Side-chain substitutions in a minibinder against nucleoside-diphosphate kinase

The site addressed on nucleoside-diphosphate kinase posed a mixed chemical problem: aromatic and aliphatic side chains lay among charged ones, many of them on loops. A binder had to cover the nonpolar surface while accommodating polar groups that would otherwise be solvated. All structures and effects described here were predicted by computation, and none rested on binding measurements.

Target sequence: MAIEQLLILIKPDGVKKSLTGNILTKLSEARMVIIGAKAVKVSKELAEQHYYHLKDKPFFGELVDYIQGKVYGEPWDRVLAFVYQGEDAIARMRKIAGATNPEEADPISIRGAYGRITTKGVYENVVHCSSDPKEAEREIKLWFKPEEIVNKIYPTKEVTVTNKKEVVWA

Starting minibinder, 75 residues: GNSANLSEPFYRLIFMAMARALMEGTDEAKAKAAVDEFKANGADSAEVVGNKLTVRYKGEEYILDDLFKTLDYFQ

Folding the sequences together gives this model.
Amino acid sequence: MAIEQLLILIKPDGVKKSLTGNILTKLSEARMVIIGAKAVKVSKELAEQHYYHLKDKPFFGELVDYIQGKVYGEPWDRVLAFVYQGEDAIARMRKIAGATNPEEADPISIRGAYGRITTKGVYENVVHCSSDPKEAEREIKLWFKPEEIVNKIYPTKEVTVTNKKEVVWA
Amino acid sequence: GNSANLSEPFYRLIFMAMARALMEGTDEAKAKAAVDEFKANGADSAEVVGNKLTVRYKGEEYILDDLFKTLDYFQ
Repeated sequence: MAIEQLLILIKPDGVKKSLTGNILTKLSEARMVIIGAKAVKVSKELAEQHYYHLKDKPFFGELVDYIQGKVYGEPWDRVLAFVYQGEDAIARMRKIAGATNPEEADPISIRGAYGRITTKGVYENVVHCSSDPKEAEREIKLWFKPEEIVNKIYPTKEVTVTNKKEVVWA
Repeated sequence: GNSANLSEPFYRLIFMAMARALMEGTDEAKAKAAVDEFKANGADSAEVVGNKLTVRYKGEEYILDDLFKTLDYFQ
């Protein structure tokens, strides 16, 4: 089938539970290629744009707070973001991520193994996985700049930027 | 259709219903989990017909036109 790319996020609950290695190990079973990876302190603006389709829903604010990791605070208030690429990548990675009820789902799935809802109602489904190619493109462009991805996956153009401050190591 | 002013307890219930649905593996199970969460927590009624969720809570009606697409964005 087609070569695809998608966004995977390890959410703050995955980071807090120290599940990063376990999650990446499960994802590697799909034999996809990581072409971008970073740790992100998620701004409110980024979170709101990520969940743009839900902006009019009554639970929007809580969802925005959750992906920022506000429930957990420092040092767990971050997300690990990845771009994976490969044949039929979206469907295959969603299967690995997606199984939800451990008793009914394949126990090798990420959410089946690690997902829960806490006694305080905090939603902990551990990972985000792009749902289809159109959403994958929107999400990848939102979370990553082209230079943060080692392959050329979408059209780019050059712009000239002047008078920009940069933070460098002292 | 969500013309009613939703209260904070109901916002939380909607959030929890979506989270509960995401724990299930099939659309049918997702729909049941969402409906069960609403009914267990004070909804007057809750049902899914096709992909549309309709909930009545304390005399107000709340509608998600496409539960499964909403869940895709929620996750």

In the starting model, binder helix 1 lay across target P58, F59, E62, L63 and Y123, while helix 3 reached target H53, L54, R94 and H128. Each mutant was made from, and compared with, the reference, meaning the best design up to that point.

The double mutation F15P and Y73R was expected to reduce affinity, and the starting design remained the reference. Binder F15 had rested against target F59, E62, L63 and Y123, and binder Y73 against target H53, L54 and E135. The mutant could not be placed reliably. Proline removed a broad aromatic contact and probably disturbed helix 1, but the two mutations were not assessed separately.

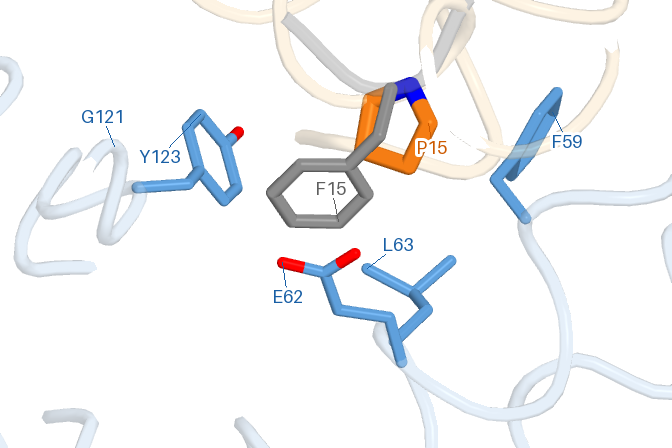
Binder F15P overlaid on the reference pose near target F59, E62, L63 and Y123, with the old side chain gray, the new one orange and target residues blue. These views use one predicted model apiece and draw its polar contacts as dashes; the discussion ignores those that don't recur across predictions.

With D72H, predicted affinity decreased, and the mutation was dropped. The aspartate, in binder helix 3, had formed a salt bridge with target R94, whereas the mutant had no dependable binding mode. A bulkier, mostly neutral ring may have suited this polar spot less well than a carboxylate.

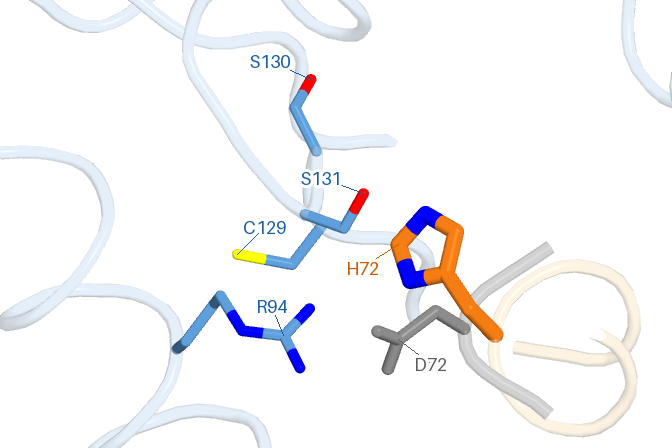
Binder D72H overlaid on the reference pose near target R94 and S131.

Q75S, at the binder's C-terminus, improved predicted binding and entered the reference. Glutamine had hydrogen-bonded to target R111 and the backbone of target C129. Serine kept only the main-chain hydrogen bond to target H128, while binder S3 gained a contact with target P58. The loss of hydrogen bonds offered no obvious explanation for the improvement.

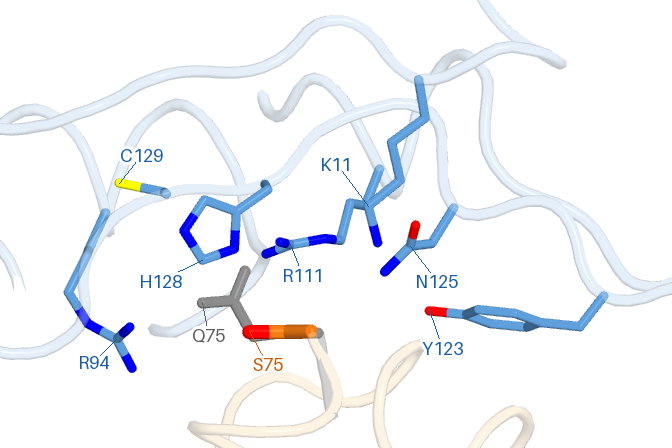
Binder Q75S with target R111, H128 and C129.

Together, A19M and F74M were predicted to boost binding greatly, and both were carried forward. In helix 1, A19 had touched only target Y123, whereas M19 also reached target Y66. In helix 3, M74 retained the phenylalanine's contacts with target F59 and L63 and added L54. Elsewhere, binder E37 met target Y123, and binder I14 lost target P58. Flexible methionines plausibly followed the nonpolar surface more closely, although neither mutation could be credited alone.

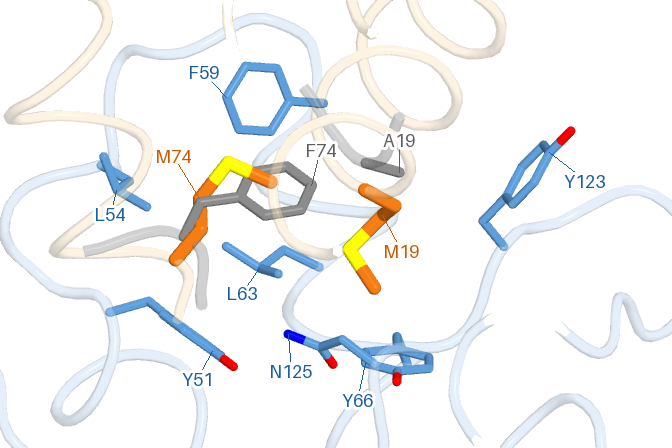
Binder A19M and F74M with target L54, F59, L63, Y66 and Y123.

The reversion S75Q left predicted binding essentially unchanged, so serine stayed. Glutamine recovered its hydrogen bond to target R111 and kept the one to H128, and the backbone of binder M74 bonded to target Y51. Serine's earlier advantage therefore appeared to depend on the surrounding sequence.

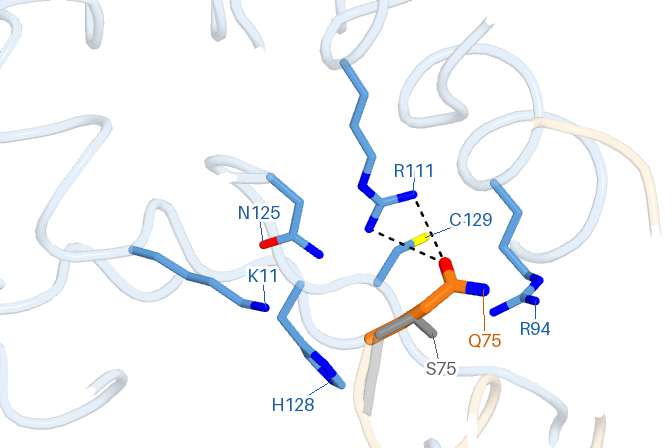
Binder S75Q with target R111, H128 and C129.

M23L, in helix 1, had little effect on predicted affinity and was not retained. Like methionine, leucine contacted target G115 and N125. It added target Y123, while binder M18 lost contact with target F59, so gain and loss may have cancelled.

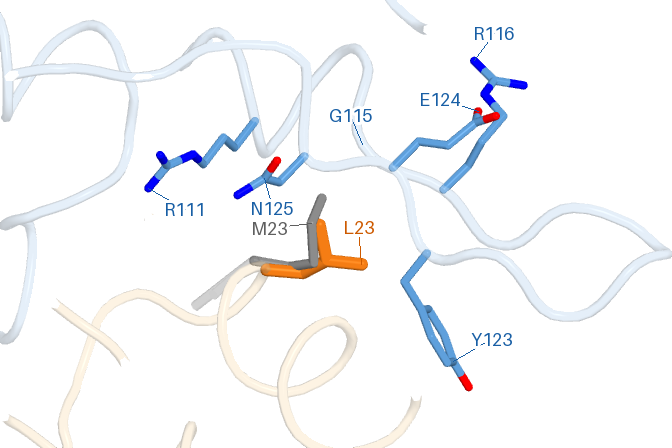
Binder M23L with target G115, Y123 and N125.

I14D was expected to reduce affinity sharply and was discarded. Both side chains lay against target F59 from helix 1, but with aspartate the binder shifted, separating its M23 from target G115 and its E37 from target Y123. The likely cause was the cost of desolvating a carboxylate against a phenyl ring.

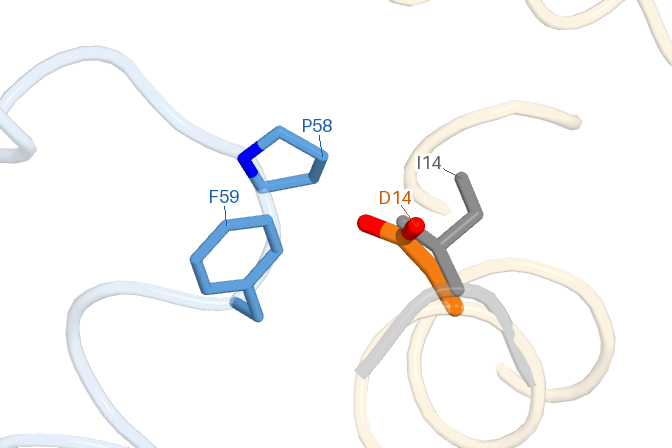
Binder I14D with target P58 and F59.

For D72P, predicted affinity decreased steeply, and the reference was kept. The aspartate had paired with target R94, and no credible complex emerged for the mutant. Proline lacks both the charge and a backbone amide hydrogen, so it may also have distorted the end of helix 3, which carried several interface residues.

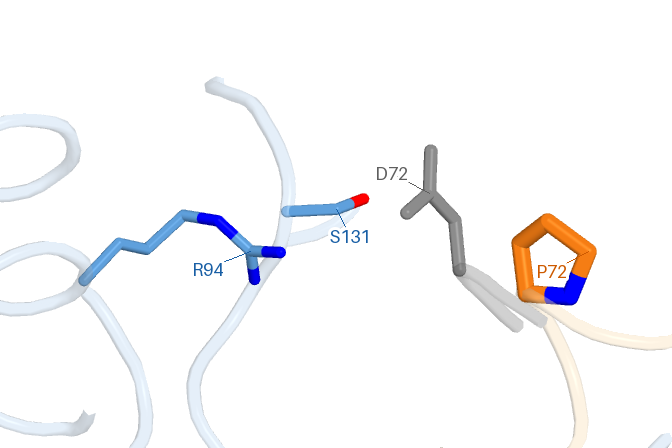
Binder D72P with target R94 and S131.

M74Y was predicted to diminish binding severely and was rejected. Methionine had fitted among target L54, F59 and L63, whereas the mutant's placement was uncertain. Because phenylalanine had been accommodated here in earlier designs, the added hydroxyl may have been at fault, or a rigid ring may have fitted poorly once binder M19 was present.

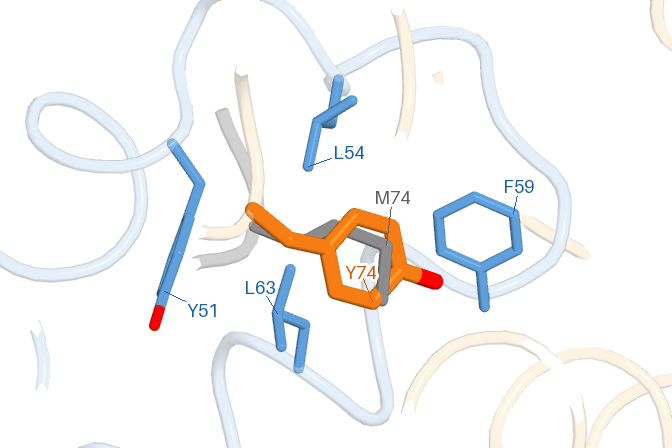
Binder M74Y with target Y51, L54, F59 and L63.

L64D, in binder strand 3, was expected to enhance affinity, and this mutant became the reference. Leucine had leaned against target K57, and aspartate formed a salt bridge with it. A polar residue seemed a better neighbor for this loop lysine than a hydrophobic one.

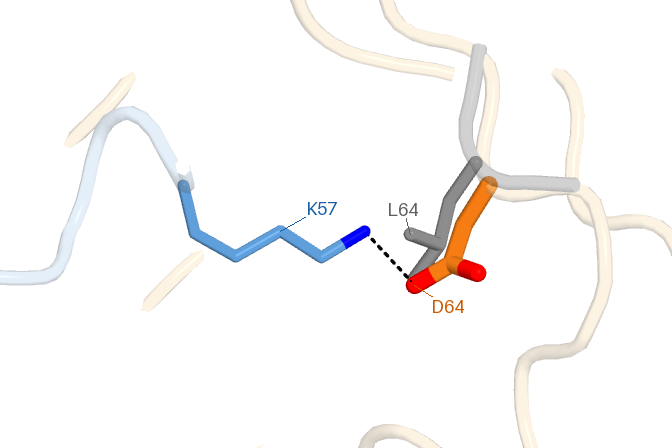
Binder L64D with target K57.

After T70M, in helix 3, predicted binding was about the same, and threonine was kept. Threonine had only grazed target L54, K57 and F59, whereas methionine made full contact with all three. The extra packing brought no evident benefit, for reasons the contacts did not reveal.

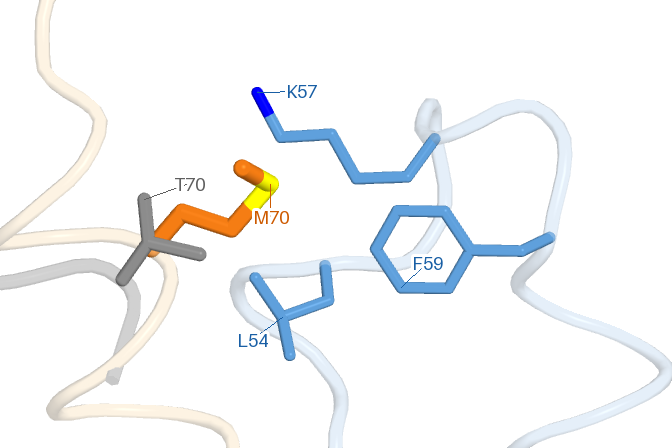
Binder T70M with target L54, K57 and F59.

The charge reversal K69E scarcely altered predicted affinity and was not adopted. Although this helix 3 lysine had paired with target D132 in the starting model, it had no persistent partner in the reference. Glutamate found none either, consistent with a peripheral position.

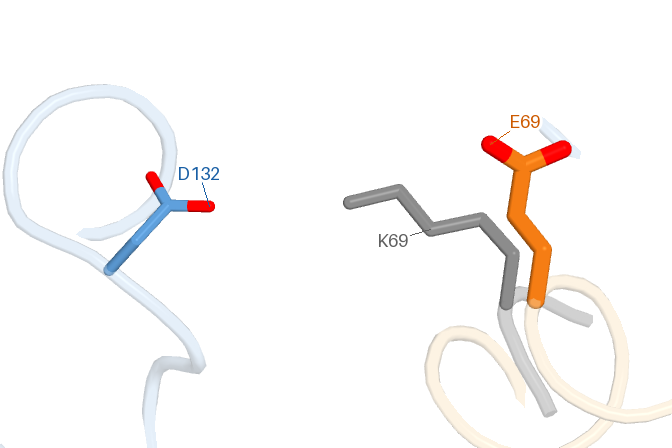
Binder K69E with target D132.

With M74K, predicted binding was greatly reduced, so methionine remained. It had contacted target L54, F59 and L63 and made a backbone hydrogen bond to target Y51. The mutant gave no trustworthy arrangement. Lysine resembles methionine in length and flexibility, which suggested that this nonpolar patch disfavored its charge.

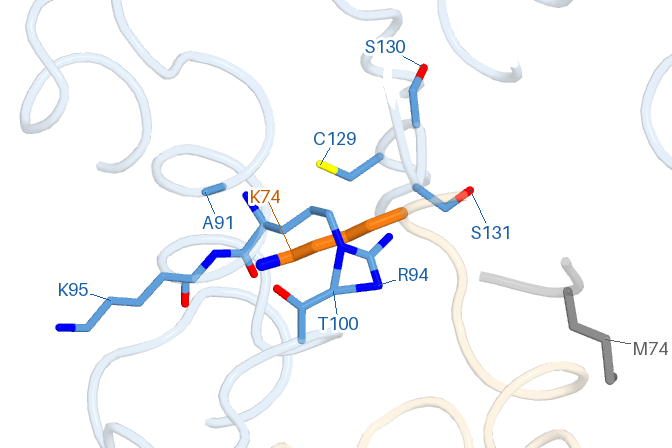
Binder M74K overlaid on the reference pose, with target R94, K95, T100 and S131 drawn.

Combining Y11K with D72E made no appreciable difference to predicted binding, and neither was kept. In helix 1, Y11 had touched target P58 and E62, whereas K11 touched only P58. At binder position 72, the salt bridge to target R94 gave way to packing and a hydrogen bond with target S131, near the like charge of D132. Binder I14 and T70 gained contacts with target P58 and F59, respectively. The R94 pairing thus appeared replaceable, although opposing effects could have been hidden.

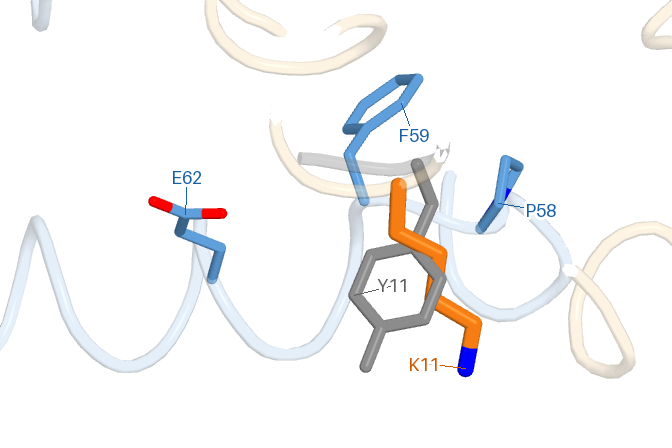
Binder Y11K with target P58, F59 and E62.

Y73E was predicted to leave affinity much as it was, and the reference stood. Glutamate lay against target H53 and L54 as tyrosine had, which implied that this contact did not require an aromatic ring.

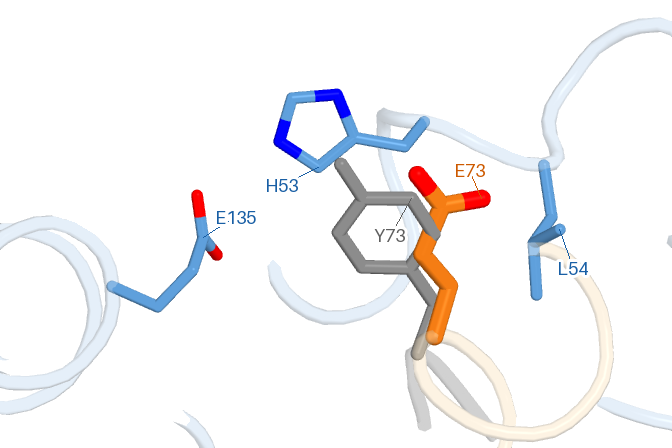
Binder Y73E with target H53, L54 and E135.

With D64S, predicted affinity held roughly steady, and aspartate was retained. Serine gave up the salt bridge and only brushed target K57. The earlier benefit of L64D therefore probably owed more to replacing leucine with a small polar residue than to the ion pair.

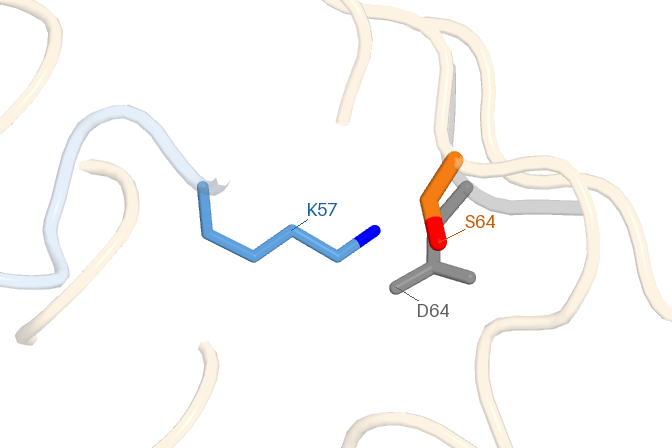
Binder D64S with target K57.

The best design overall carried A19M, L64D, F74M and Q75S. Its interface was modelled with confidence, and its predicted binding was much improved over the start.

Final sequence: GNSANLSEPFYRLIFMAMMRALMEGTDEAKAKAAVDEFKANGADSAEVVGNKLTVRYKGEEYIDDDLFKTLDYMS

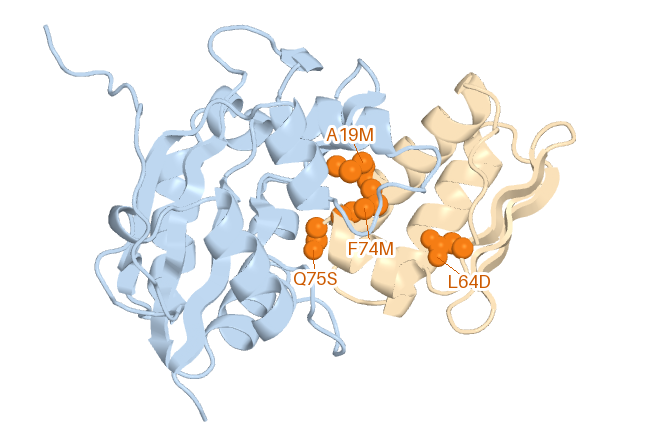
The whole final complex, with the target pale blue, the binder pale orange and side chains that differ from the start as orange spheres.

Taken together, the predictions favored nonpolar coverage of target L54, F59, L63, Y66 and Y123. Binder I14, F15 and M19 supplied much of it from helix 1, supported by M16, M18 and either methionine or leucine at position 23, while M74 supplied it from helix 3. The largest predicted gain came from methionines at positions 19 and 74 as a pair. Around this core, the models preferred a small polar residue at binder position 64, facing target K57, and accepted an acidic residue at 72, near target R94 and S131. Serine at binder position 75 matched or bettered glutamine, depending on context, and positions 11, 69, 70 and 73 each tolerated a substitution.

The predictions disfavored aspartate at binder position 14, lysine or tyrosine at 74, histidine or proline at 72, and probably proline at 15. In general, they favored keeping polar groups off the surface around target F59 and proline out of the contacting helices, whereas extra hydrogen bonds or packing at the margins did not reliably raise predicted affinity.